# Reading a nanobody interface through its mutants

The starting design is a nanobody (VHH) that rests its CDR2 and nearby framework against aromatic-rich loops of the target, a bacteriophage T5 Orf172 DNA-binding domain-containing protein from Gammaproteobacteria. All structures and outcomes here come from a prediction model, so real binding may differ.

Target sequence: MVNTAQPTSIADIAYGNVYVMTHSFFSDVIKIGCTPNDPIQHAMTLSANTIGDYTLVFSLQCKNPCNVKKQIRQYLHAKAYVNEFYQVPAEVAERLLKREALRIPMLIDV

Starting nanobody: QVQLQESGGGLVQAGGSLRLSCAASGSIISKSFVGWYRQAPGKQREFVAISLGTRTNYAGSVKGRFTISRDNAKNTVYLQMNSLEPEDTAVYYCNVFDDDPSYWGQGTQVTVSA

The predicted pose of the binder on its target:
Amino acid sequence: MVNTAQPTSIADIAYGNVYVMTHSFFSDVIKIGCTPNDPIQHAMTLSANTIGDYTLVFSLQCKNPCNVKKQIRQYLHAKAYVNEFYQVPAEVAERLLKREALRIPMLIDV
Amino acid sequence: QVQLQESGGGLVQAGGSLRLSCAASGSIISKSFVGWYRQAPGKQREFVAISLGTRTNYAGSVKGRFTISRDNAKNTVYLQMNSLEPEDTAVYYCNVFDDDPSYWGQGTQVTVSA
Repeated sequence: MVNTAQPTSIADIAYGNVYVMTHSFFSDVIKIGCTPNDPIQHAMTLSANTIGDYTLVFSLQCKNPCNVKKQIRQYLHAKAYVNEFYQVPAEVAERLLKREALRIPMLIDV
Repeated sequence: QVQLQESGGGLVQAGGSLRLSCAASGSIISKSFVGWYRQAPGKQREFVAISLGTRTNYAGSVKGRFTISRDNAKNTVYLQMNSLEPEDTAVYYCNVFDDDPSYWGQGTQVTVSA
């Protein structure tokens, strides 16, 4: 009955994905996140756990994806909205993610 | 573990107003989706209102009559219900959710008499 398992910190992901998603109820903001899982499956899991739907717009597999997310948050500080949502076009977030991933050792073409 | 406590329900005549409150134990209101749902007897629970930060969305049946709001300093979510109709009669639940498990309150009864 008690579910007190200690989840692995998502910040410790060695390889995985950074992503940009939209939410069906709030189309003027985007979510920038990280996951060790397949990003399409992750969007389905998030959608099952909330009202509305998350739609994957962009993802990039890289080393230490949650560090990439943290660096992007620093660039987007003035555009940060709440939690991991930002008031920027998805295309801007995509360009920033691609640029920032080049600063972190990554497994290109794995 | 976050706990949610709804209050403010009761009996009101059609056309009247009520304000529901949902107090959270913990500072999660500022970081999360928060919402109101309702369940009438014999029906499935239905969406009423949702908020993320200052952004809001509503079920069509309540748009223009209901307003969701939050007071992050008090860790409290509100639902202002105006122009109440008998079909608004239900148990109202608040919900807080993000990437982690969602949290539900116990519900508060709203009864709207003709």

Numbering runs sequentially along each chain, not by an antibody scheme. CDR2 lies against the target's Phe25, Phe26 and Tyr81, while framework Tyr37 and Phe47 cover the target's Ile51. CDR1 reaches the target's His23, Asn83 and Phe85, and CDR3 its Lys31 and Thr50.

Substitutions are always in the nanobody. Each mutant is made from, and compared with, the parent: the best design so far.

## Mutant 1

Problem: In CDR2, Leu52 packs against the target's Phe26, Val82 and Phe85, and Thr56 grazes its Phe26. What happens with asparagine in place of Leu52 and tyrosine in place of Thr56?

Solution: Computed binding drops sharply, and no reliable binding arrangement emerges. Polar asparagine probably suits this oily patch poorly, though the tyrosine may also contribute.

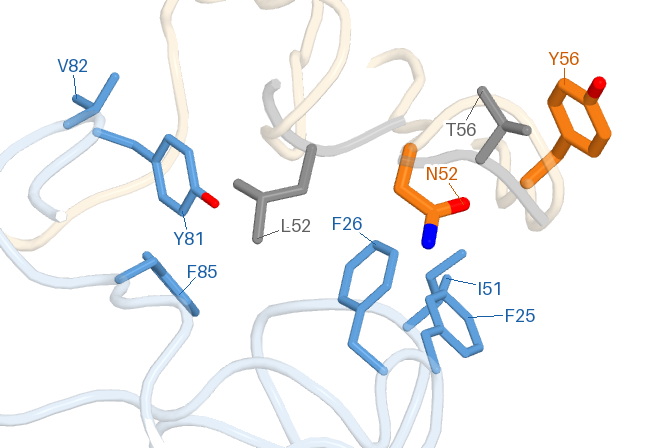
Asparagine at 52 and tyrosine at 56 near target Phe26, Val82 and Phe85, with old side chains gray, new ones orange and target residues blue. Here and below, any dashes link polar atoms that lie close in one sampled model; the text goes by what most predictions agree on, which may be fewer bonds.

## Mutant 2

Problem: Phe33 in CDR1 contacts the target's His23, Phe26 and Phe85, sharing both phenylalanines with the nanobody's Leu52. How does the design fare with glycine in place of Phe33 and isoleucine in place of Leu52?

Solution: The pair is predicted to destabilize the complex. Ile52 still meets those rings, but Gly33 only brushes the target's Val82, and CDR2 loses backbone hydrogen bonds to target Tyr81. Lost packing or a shifted loop could be responsible.

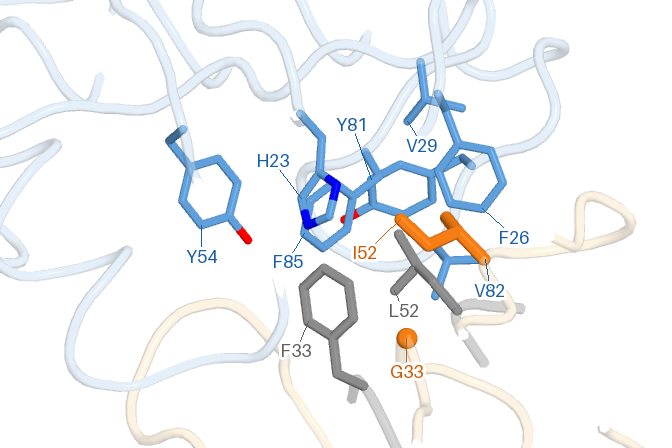
Glycine at 33 and isoleucine at 52 near target His23, Phe26 and Phe85.

## Mutant 3

Problem: In CDR2, Gly53 skims the target's Tyr81 and Val82, Arg55 forms a salt bridge with its Asp28, and Asn57 hydrogen-bonds to its Phe25 backbone. What follows from serine in place of Gly53, tyrosine in place of Arg55 and arginine in place of Asn57?

Solution: The combination is predicted to be very harmful. The model finds no dependable placement, so no single substitution can be blamed.

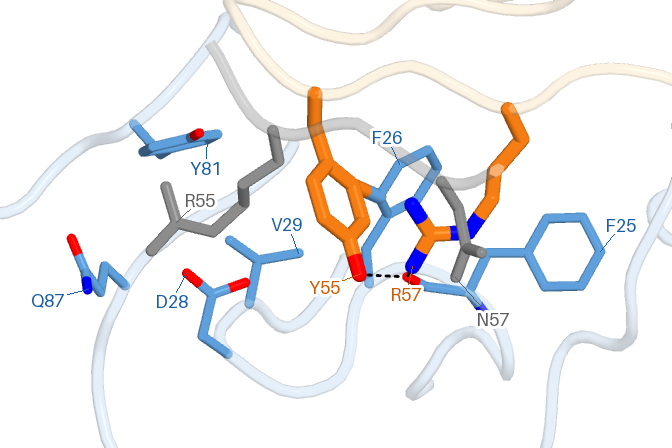
Tyrosine at 55 and arginine at 57 near target Phe25, Asp28 and Tyr81.

## Mutant 4

Problem: Besides pairing with the target's Asp28, Arg55 packs against its Phe26, Val29 and Tyr81 and hydrogen-bonds to its Tyr81 and Gln87. What does methionine in place of Arg55 do?

Solution: Computed binding goes down. Methionine keeps only the packing on target Phe26 and Val29. Losing the polar links and all contact with Tyr81 plausibly explains the decline.

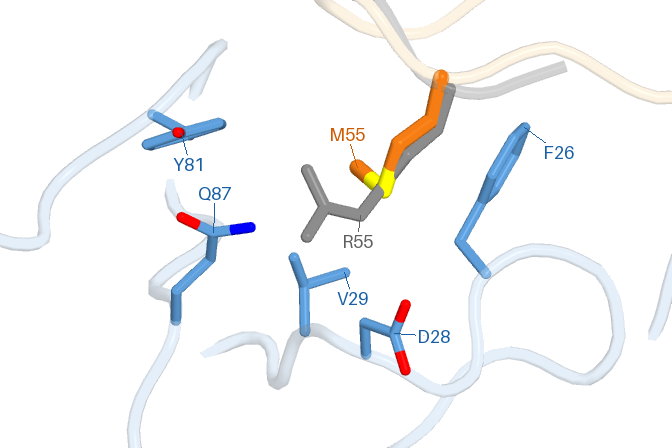
Methionine at 55 near target Phe26, Asp28, Val29 and Tyr81.

## Mutant 5

Problem: Phe33 sits against the target's His23, Phe26 and Phe85. What is the effect of isoleucine in place of Phe33?

Solution: It is predicted to stabilize the complex, and this mutant becomes the parent. Isoleucine keeps the same partners, while CDR3 gains hydrogen bonds: Asn95 to target Thr50, Asp98 to target Asn83, and Ser102 to the backbone of target Asn49. A smaller hydrophobic side chain may let CDR3 settle closer.

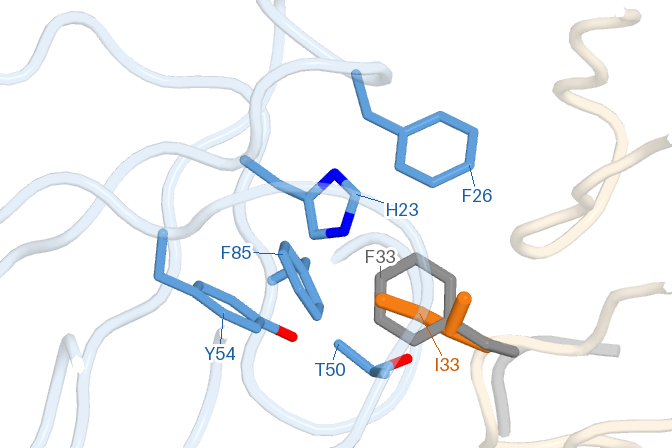
Isoleucine at 33 near target His23, Phe26 and Phe85.

## Mutant 6

Problem: Ile33 touches the target's His23, Phe26 and Phe85, and Ser102 in CDR3 bonds to its Asn49 backbone. What happens with phenylalanine in place of Ile33 and alanine in place of Ser102?

Solution: Computed binding falls. Phe33 has the same neighbors, but Ala102 makes no lasting contact, and hydrogen bonds to target Asn83 and Thr50 disappear. This fits the earlier preference for isoleucine, although the missing hydroxyl may matter too.

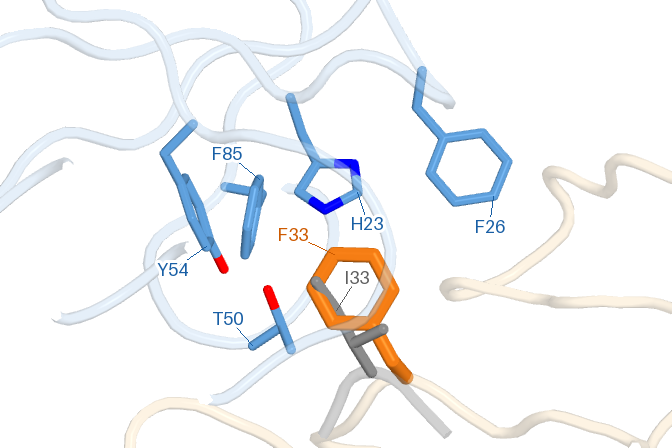
Phenylalanine at 33 near target His23, Phe26 and Phe85.

## Mutant 7

Problem: In CDR2, Ser51 lightly touches the target's Phe26, and Asn57 packs on and bonds to its Phe25. What comes of tyrosine in place of Ser51 and methionine in place of Asn57?

Solution: The pair is predicted to destabilize the complex severely, leaving no trustworthy arrangement. Tyrosine may crowd the loop, and methionine cannot reproduce the amide's hydrogen bond.

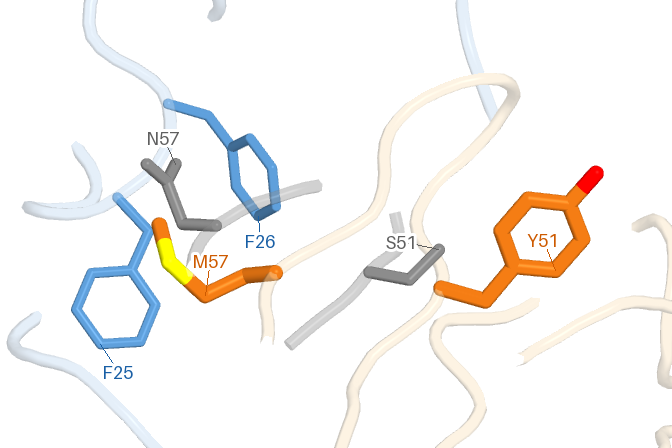
Tyrosine at 51 and methionine at 57 near target Phe25 and Phe26.

## Mutant 8

Problem: In CDR2, Ile50 nestles among the target's Phe25, Phe26 and Ile51, while the Thr54 backbone bonds to target Tyr81. How does the design fare with tyrosine in place of Ile50 and methionine in place of Thr54?

Solution: Computed binding goes down steeply, and the nanobody's position becomes uncertain. Tyrosine may be too large for this cluster, but its effect is not isolated.

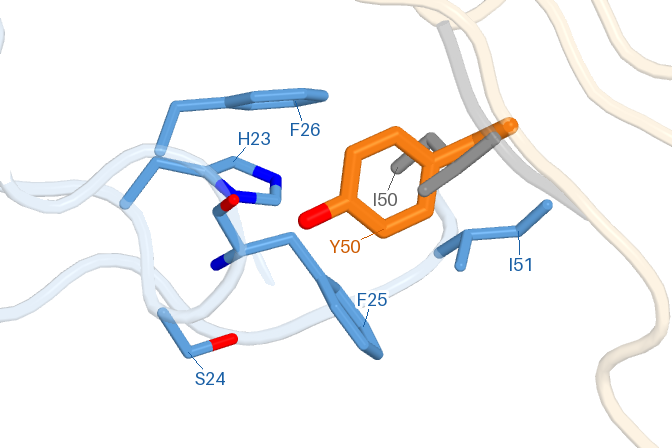
Tyrosine at 50, overlaid on the parent's pose, near target Phe25, Phe26 and Ile51.

## Mutant 9

Problem: Asn57 hydrogen-bonds to the target's Phe25 backbone, and Asn95 in CDR3 to its Thr50. What happens with aspartate in place of Asn57 and leucine in place of Asn95?

Solution: A large loss of binding is predicted. Asp57 still packs on target Phe25 but makes no hydrogen bond, and Leu95 has no steady partner. Neither new side chain can donate a hydrogen bond, a likely handicap here.

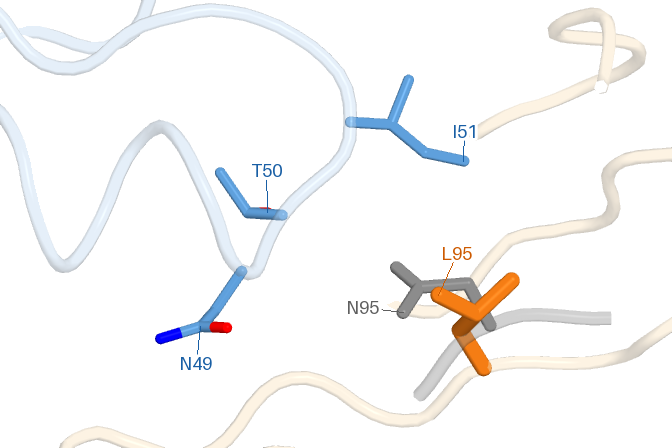
Leucine at 95 near target Asn49, Thr50 and Ile51.

## Mutant 10

Problem: Asn57 bonds to the target's Phe25, while Asp99 in CDR3 pairs with its Lys31 and lies near its like-charged Glu84. What follows from leucine in place of Asn57 and glycine in place of Asp99?

Solution: This is predicted to be strongly harmful, with no convincing placement. Every mutant replacing Asn57 has fared badly, which suggests that its amide matters, though it never changes alone.

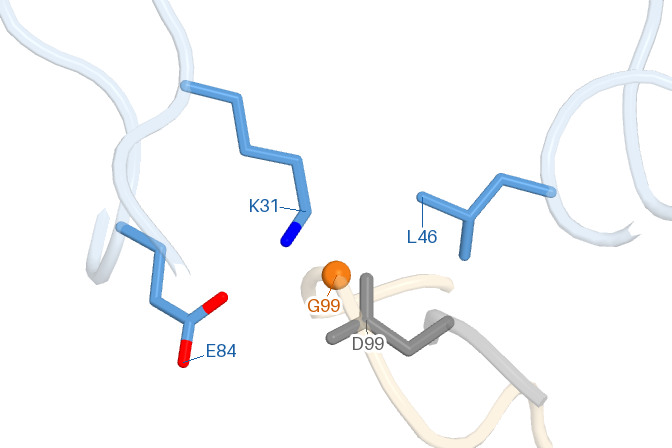
Glycine at 99 near target Lys31, Leu46 and Glu84.

## Mutant 11

Problem: Thr54 bonds to the target's Tyr81 through its backbone, and Asp100 in CDR3 grazes target Thr45, Leu46 and Asn49. What is the effect of arginine in place of Thr54 and glutamate in place of Asp100?

Solution: Computed binding goes up, and both substitutions pass into the new parent. Arg54 keeps the backbone bond, Glu100 hydrogen-bonds to target Asn49, and Asp99 now packs on target Leu46, although Asn95 releases target Thr50. Closer contact with this target helix may help, but the credit cannot be divided.

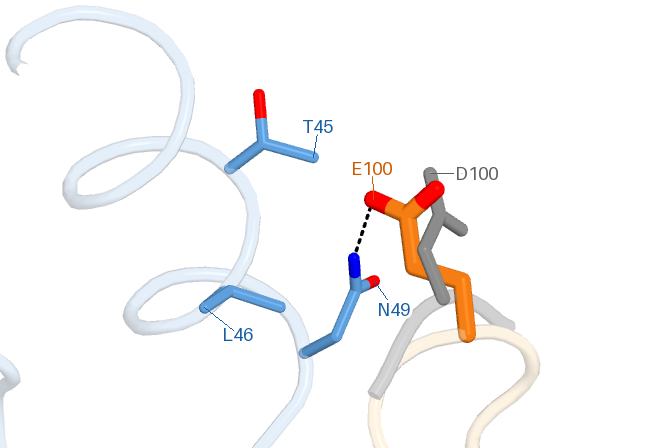
Glutamate at 100 near target Thr45, Leu46 and Asn49.

## Mutant 12

Problem: Arg54 and Arg55 both bond to the target's Tyr81, and Arg55 also reaches its Asp28 and Gln87. What happens with threonine in place of Arg54 and isoleucine in place of Arg55?

Solution: The changes are predicted to destabilize the complex. Ile55 packs on target Phe26 and Tyr81, but the salt bridge goes, as do the backbone bonds from positions 52, 54 and 55 to Tyr81. Branching close to the backbone may disturb the turn.

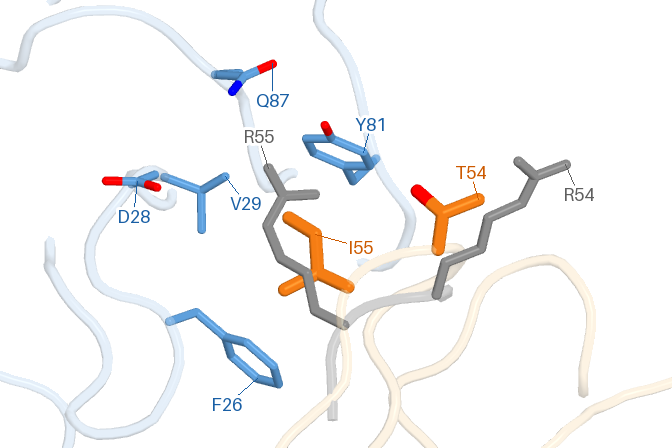
Threonine at 54 and isoleucine at 55 near target Phe26, Asp28 and Tyr81.

## Mutant 13

Problem: In CDR3, Phe97 covers the target's Leu46, Asn49, Thr50 and Tyr54, Pro101 has no steady contact, and Ser102 bonds to target Asn49. What comes of alanine in place of Phe97, lysine in place of Pro101 and glycine in place of Ser102?

Solution: The trio is predicted to be helpful and is carried forward. Ala97 touches only target Thr50, and Lys101 and Gly102 just brush target Asn49. However, Asn95 gains hydrogen bonds to the backbone of target Asn49 and Ile51. A slimmer, more flexible loop may allow that approach.

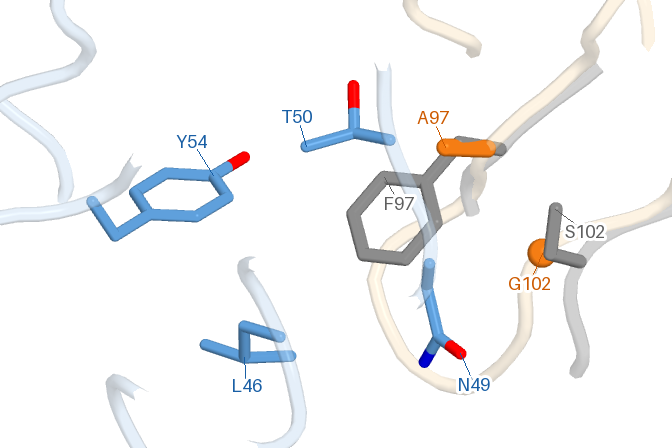
Alanine at 97 and glycine at 102 near target Leu46, Asn49, Thr50 and Tyr54.

## Mutant 14

Problem: Gly53 makes only glancing contact with the target's Tyr81 and Val82. What does threonine in place of Gly53 do?

Solution: Computed binding plunges. Threonine packs on both residues, but the nanobody's Leu52 and Arg54 lose their backbone bonds to Tyr81. The turn probably needs glycine's small size or unusual backbone angles.

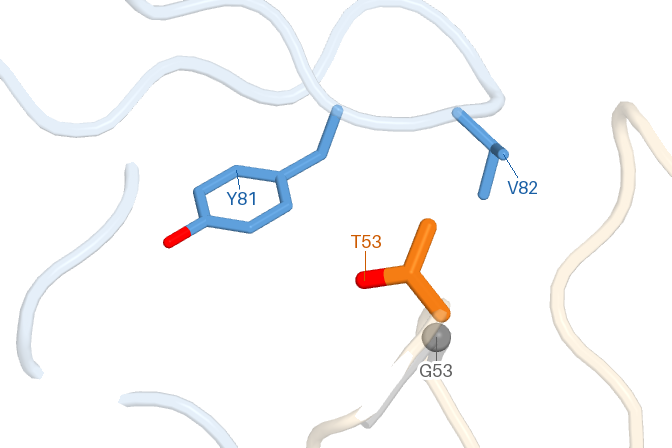
Threonine at 53 near target Tyr81 and Val82.

## Mutant 15

Problem: Arg55 spans the target's Phe26, Asp28, Val29, Tyr81 and Gln87, and the Glu100 backbone bonds to target Asn49. How does the design fare with leucine in place of Arg55 and aspartate in place of Glu100?

Solution: The pair is predicted to be harmless but no better, so the parent stays. Asp100 only skims target Asn49. Leu55 gives up the salt bridge yet packs on target Phe26, Val29 and Tyr81. Unlike methionine and isoleucine, it preserves the backbone bond to Tyr81, which may matter more than charge.

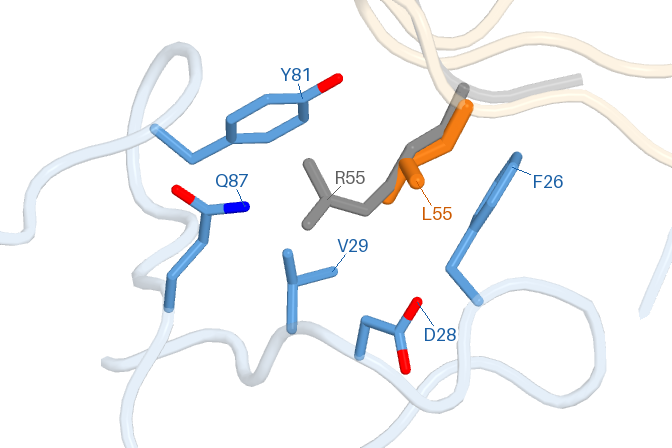
Leucine at 55 near target Phe26, Asp28, Val29 and Tyr81.

## Mutant 16

Problem: Ser32 in CDR1 has no steady contact, while Arg54 and Glu100 bond through their backbones to the target's Tyr81 and Asn49, respectively. What happens with alanine in place of Ser32, glycine in place of Arg54 and aspartate in place of Glu100?

Solution: Computed binding is essentially unchanged, and the parent is kept. Ala32 stays clear of the target and both backbone bonds survive, suggesting that these side chains contribute little in this parent.

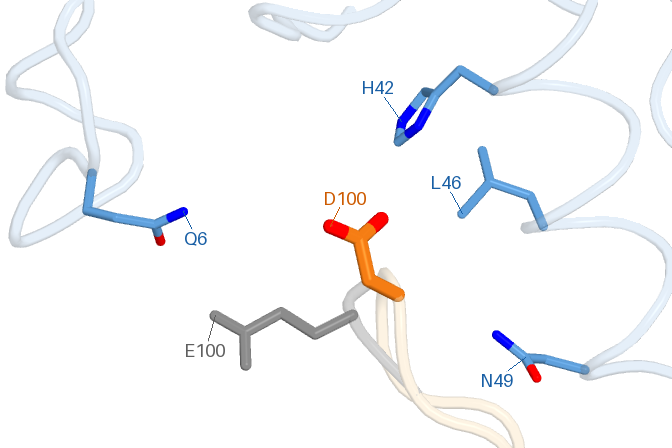
Aspartate at 100 near target Leu46 and Asn49.

## Mutant 17

Problem: Ile33 packs on the target's His23 and Phe85, and Leu52 on its Phe26, Tyr81, Val82 and Phe85. What follows from threonine in place of Ile33 and valine in place of Leu52?

Solution: Marked destabilization is predicted. Val52 keeps its packing partners, but Thr33 only grazes target Tyr54 and Phe85, and backbone bonds from positions 52 and 54 to target Tyr81 vanish. The smaller side chains probably underfill this hydrophobic region.

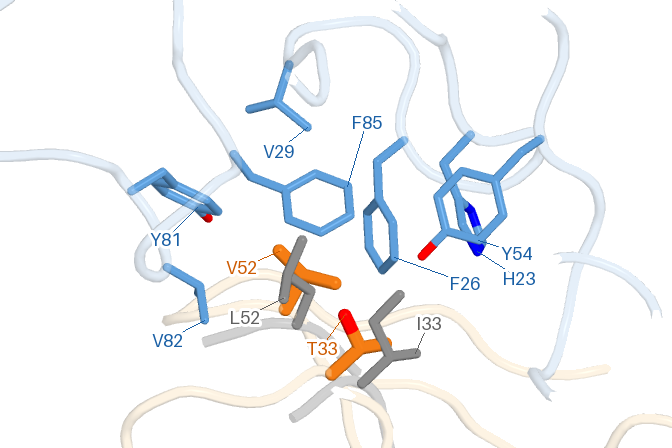
Threonine at 33 and valine at 52 near target His23, Phe26, Tyr81 and Phe85.

## Mutant 18

Problem: Ile50 contacts the target's Phe25, Phe26 and Ile51, Asn95 bonds to its Asn49 and Ile51 backbone, and Asp99 lies against its Glu84. What is the effect of methionine in place of Ile50, threonine in place of Asn95 and lysine in place of Asp99?

Solution: Computed binding goes far down. Met50 keeps the same partners, and Lys99 packs on target Glu84 without forming a salt bridge. Thr95 touches target Ile51 but loses the hydrogen bonds, a plausible though unisolated cause.

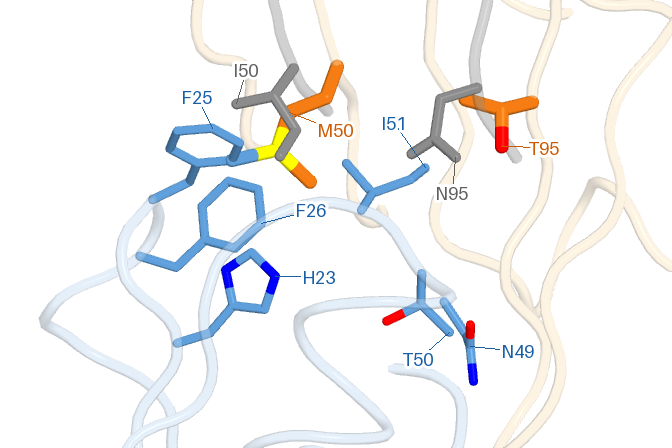
Methionine at 50 and threonine at 95 near target Phe25, Phe26, Asn49 and Ile51.

## What this target wants from a binder

Mutant 13 is the best design overall, with a confidently modelled interface and far better predicted binding than the start. It carries Ile33, Arg54, Ala97, Glu100, Lys101 and Gly102.

Final nanobody: QVQLQESGGGLVQAGGSLRLSCAASGSIISKSIVGWYRQAPGKQREFVAISLGRRTNYAGSVKGRFTISRDNAKNTVYLQMNSLEPEDTAVYYCNVADDEKGYWGQGTQVTVSA

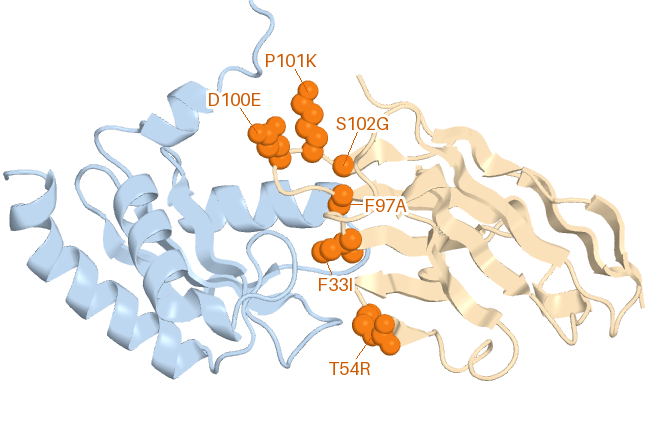
The whole final complex, with the target pale blue, the nanobody pale orange and side chains that differ from the start as orange spheres.

The predictions favor medium-sized hydrophobic side chains at the center: Ile33 against target His23 and Phe85, Ile50 against target Phe25, Phe26 and Ile51, and Leu52 against target Phe26, Val82 and Phe85. Framework Tyr37 and Phe47, never varied, complete the cover over target Ile51.

They also favor a CDR2 turn whose backbone bonds to target Tyr81. That means glycine at 53 and arginine or leucine at 55, with more freedom at 54. Asparagines at 57 and 95 appear well suited to bonding with the target's backbone, and small residues at 97 and 102 may give CDR3 room to approach.

The predictions argue against adding bulk at 53 and against methionine at 55. On the weaker evidence of combined substitutions, they also discourage tiny or polar residues at 33 and 52, tyrosine at 50 or 51, and replacing either asparagine. Extra packing is not expected to pay if it costs the backbone hydrogen bonds.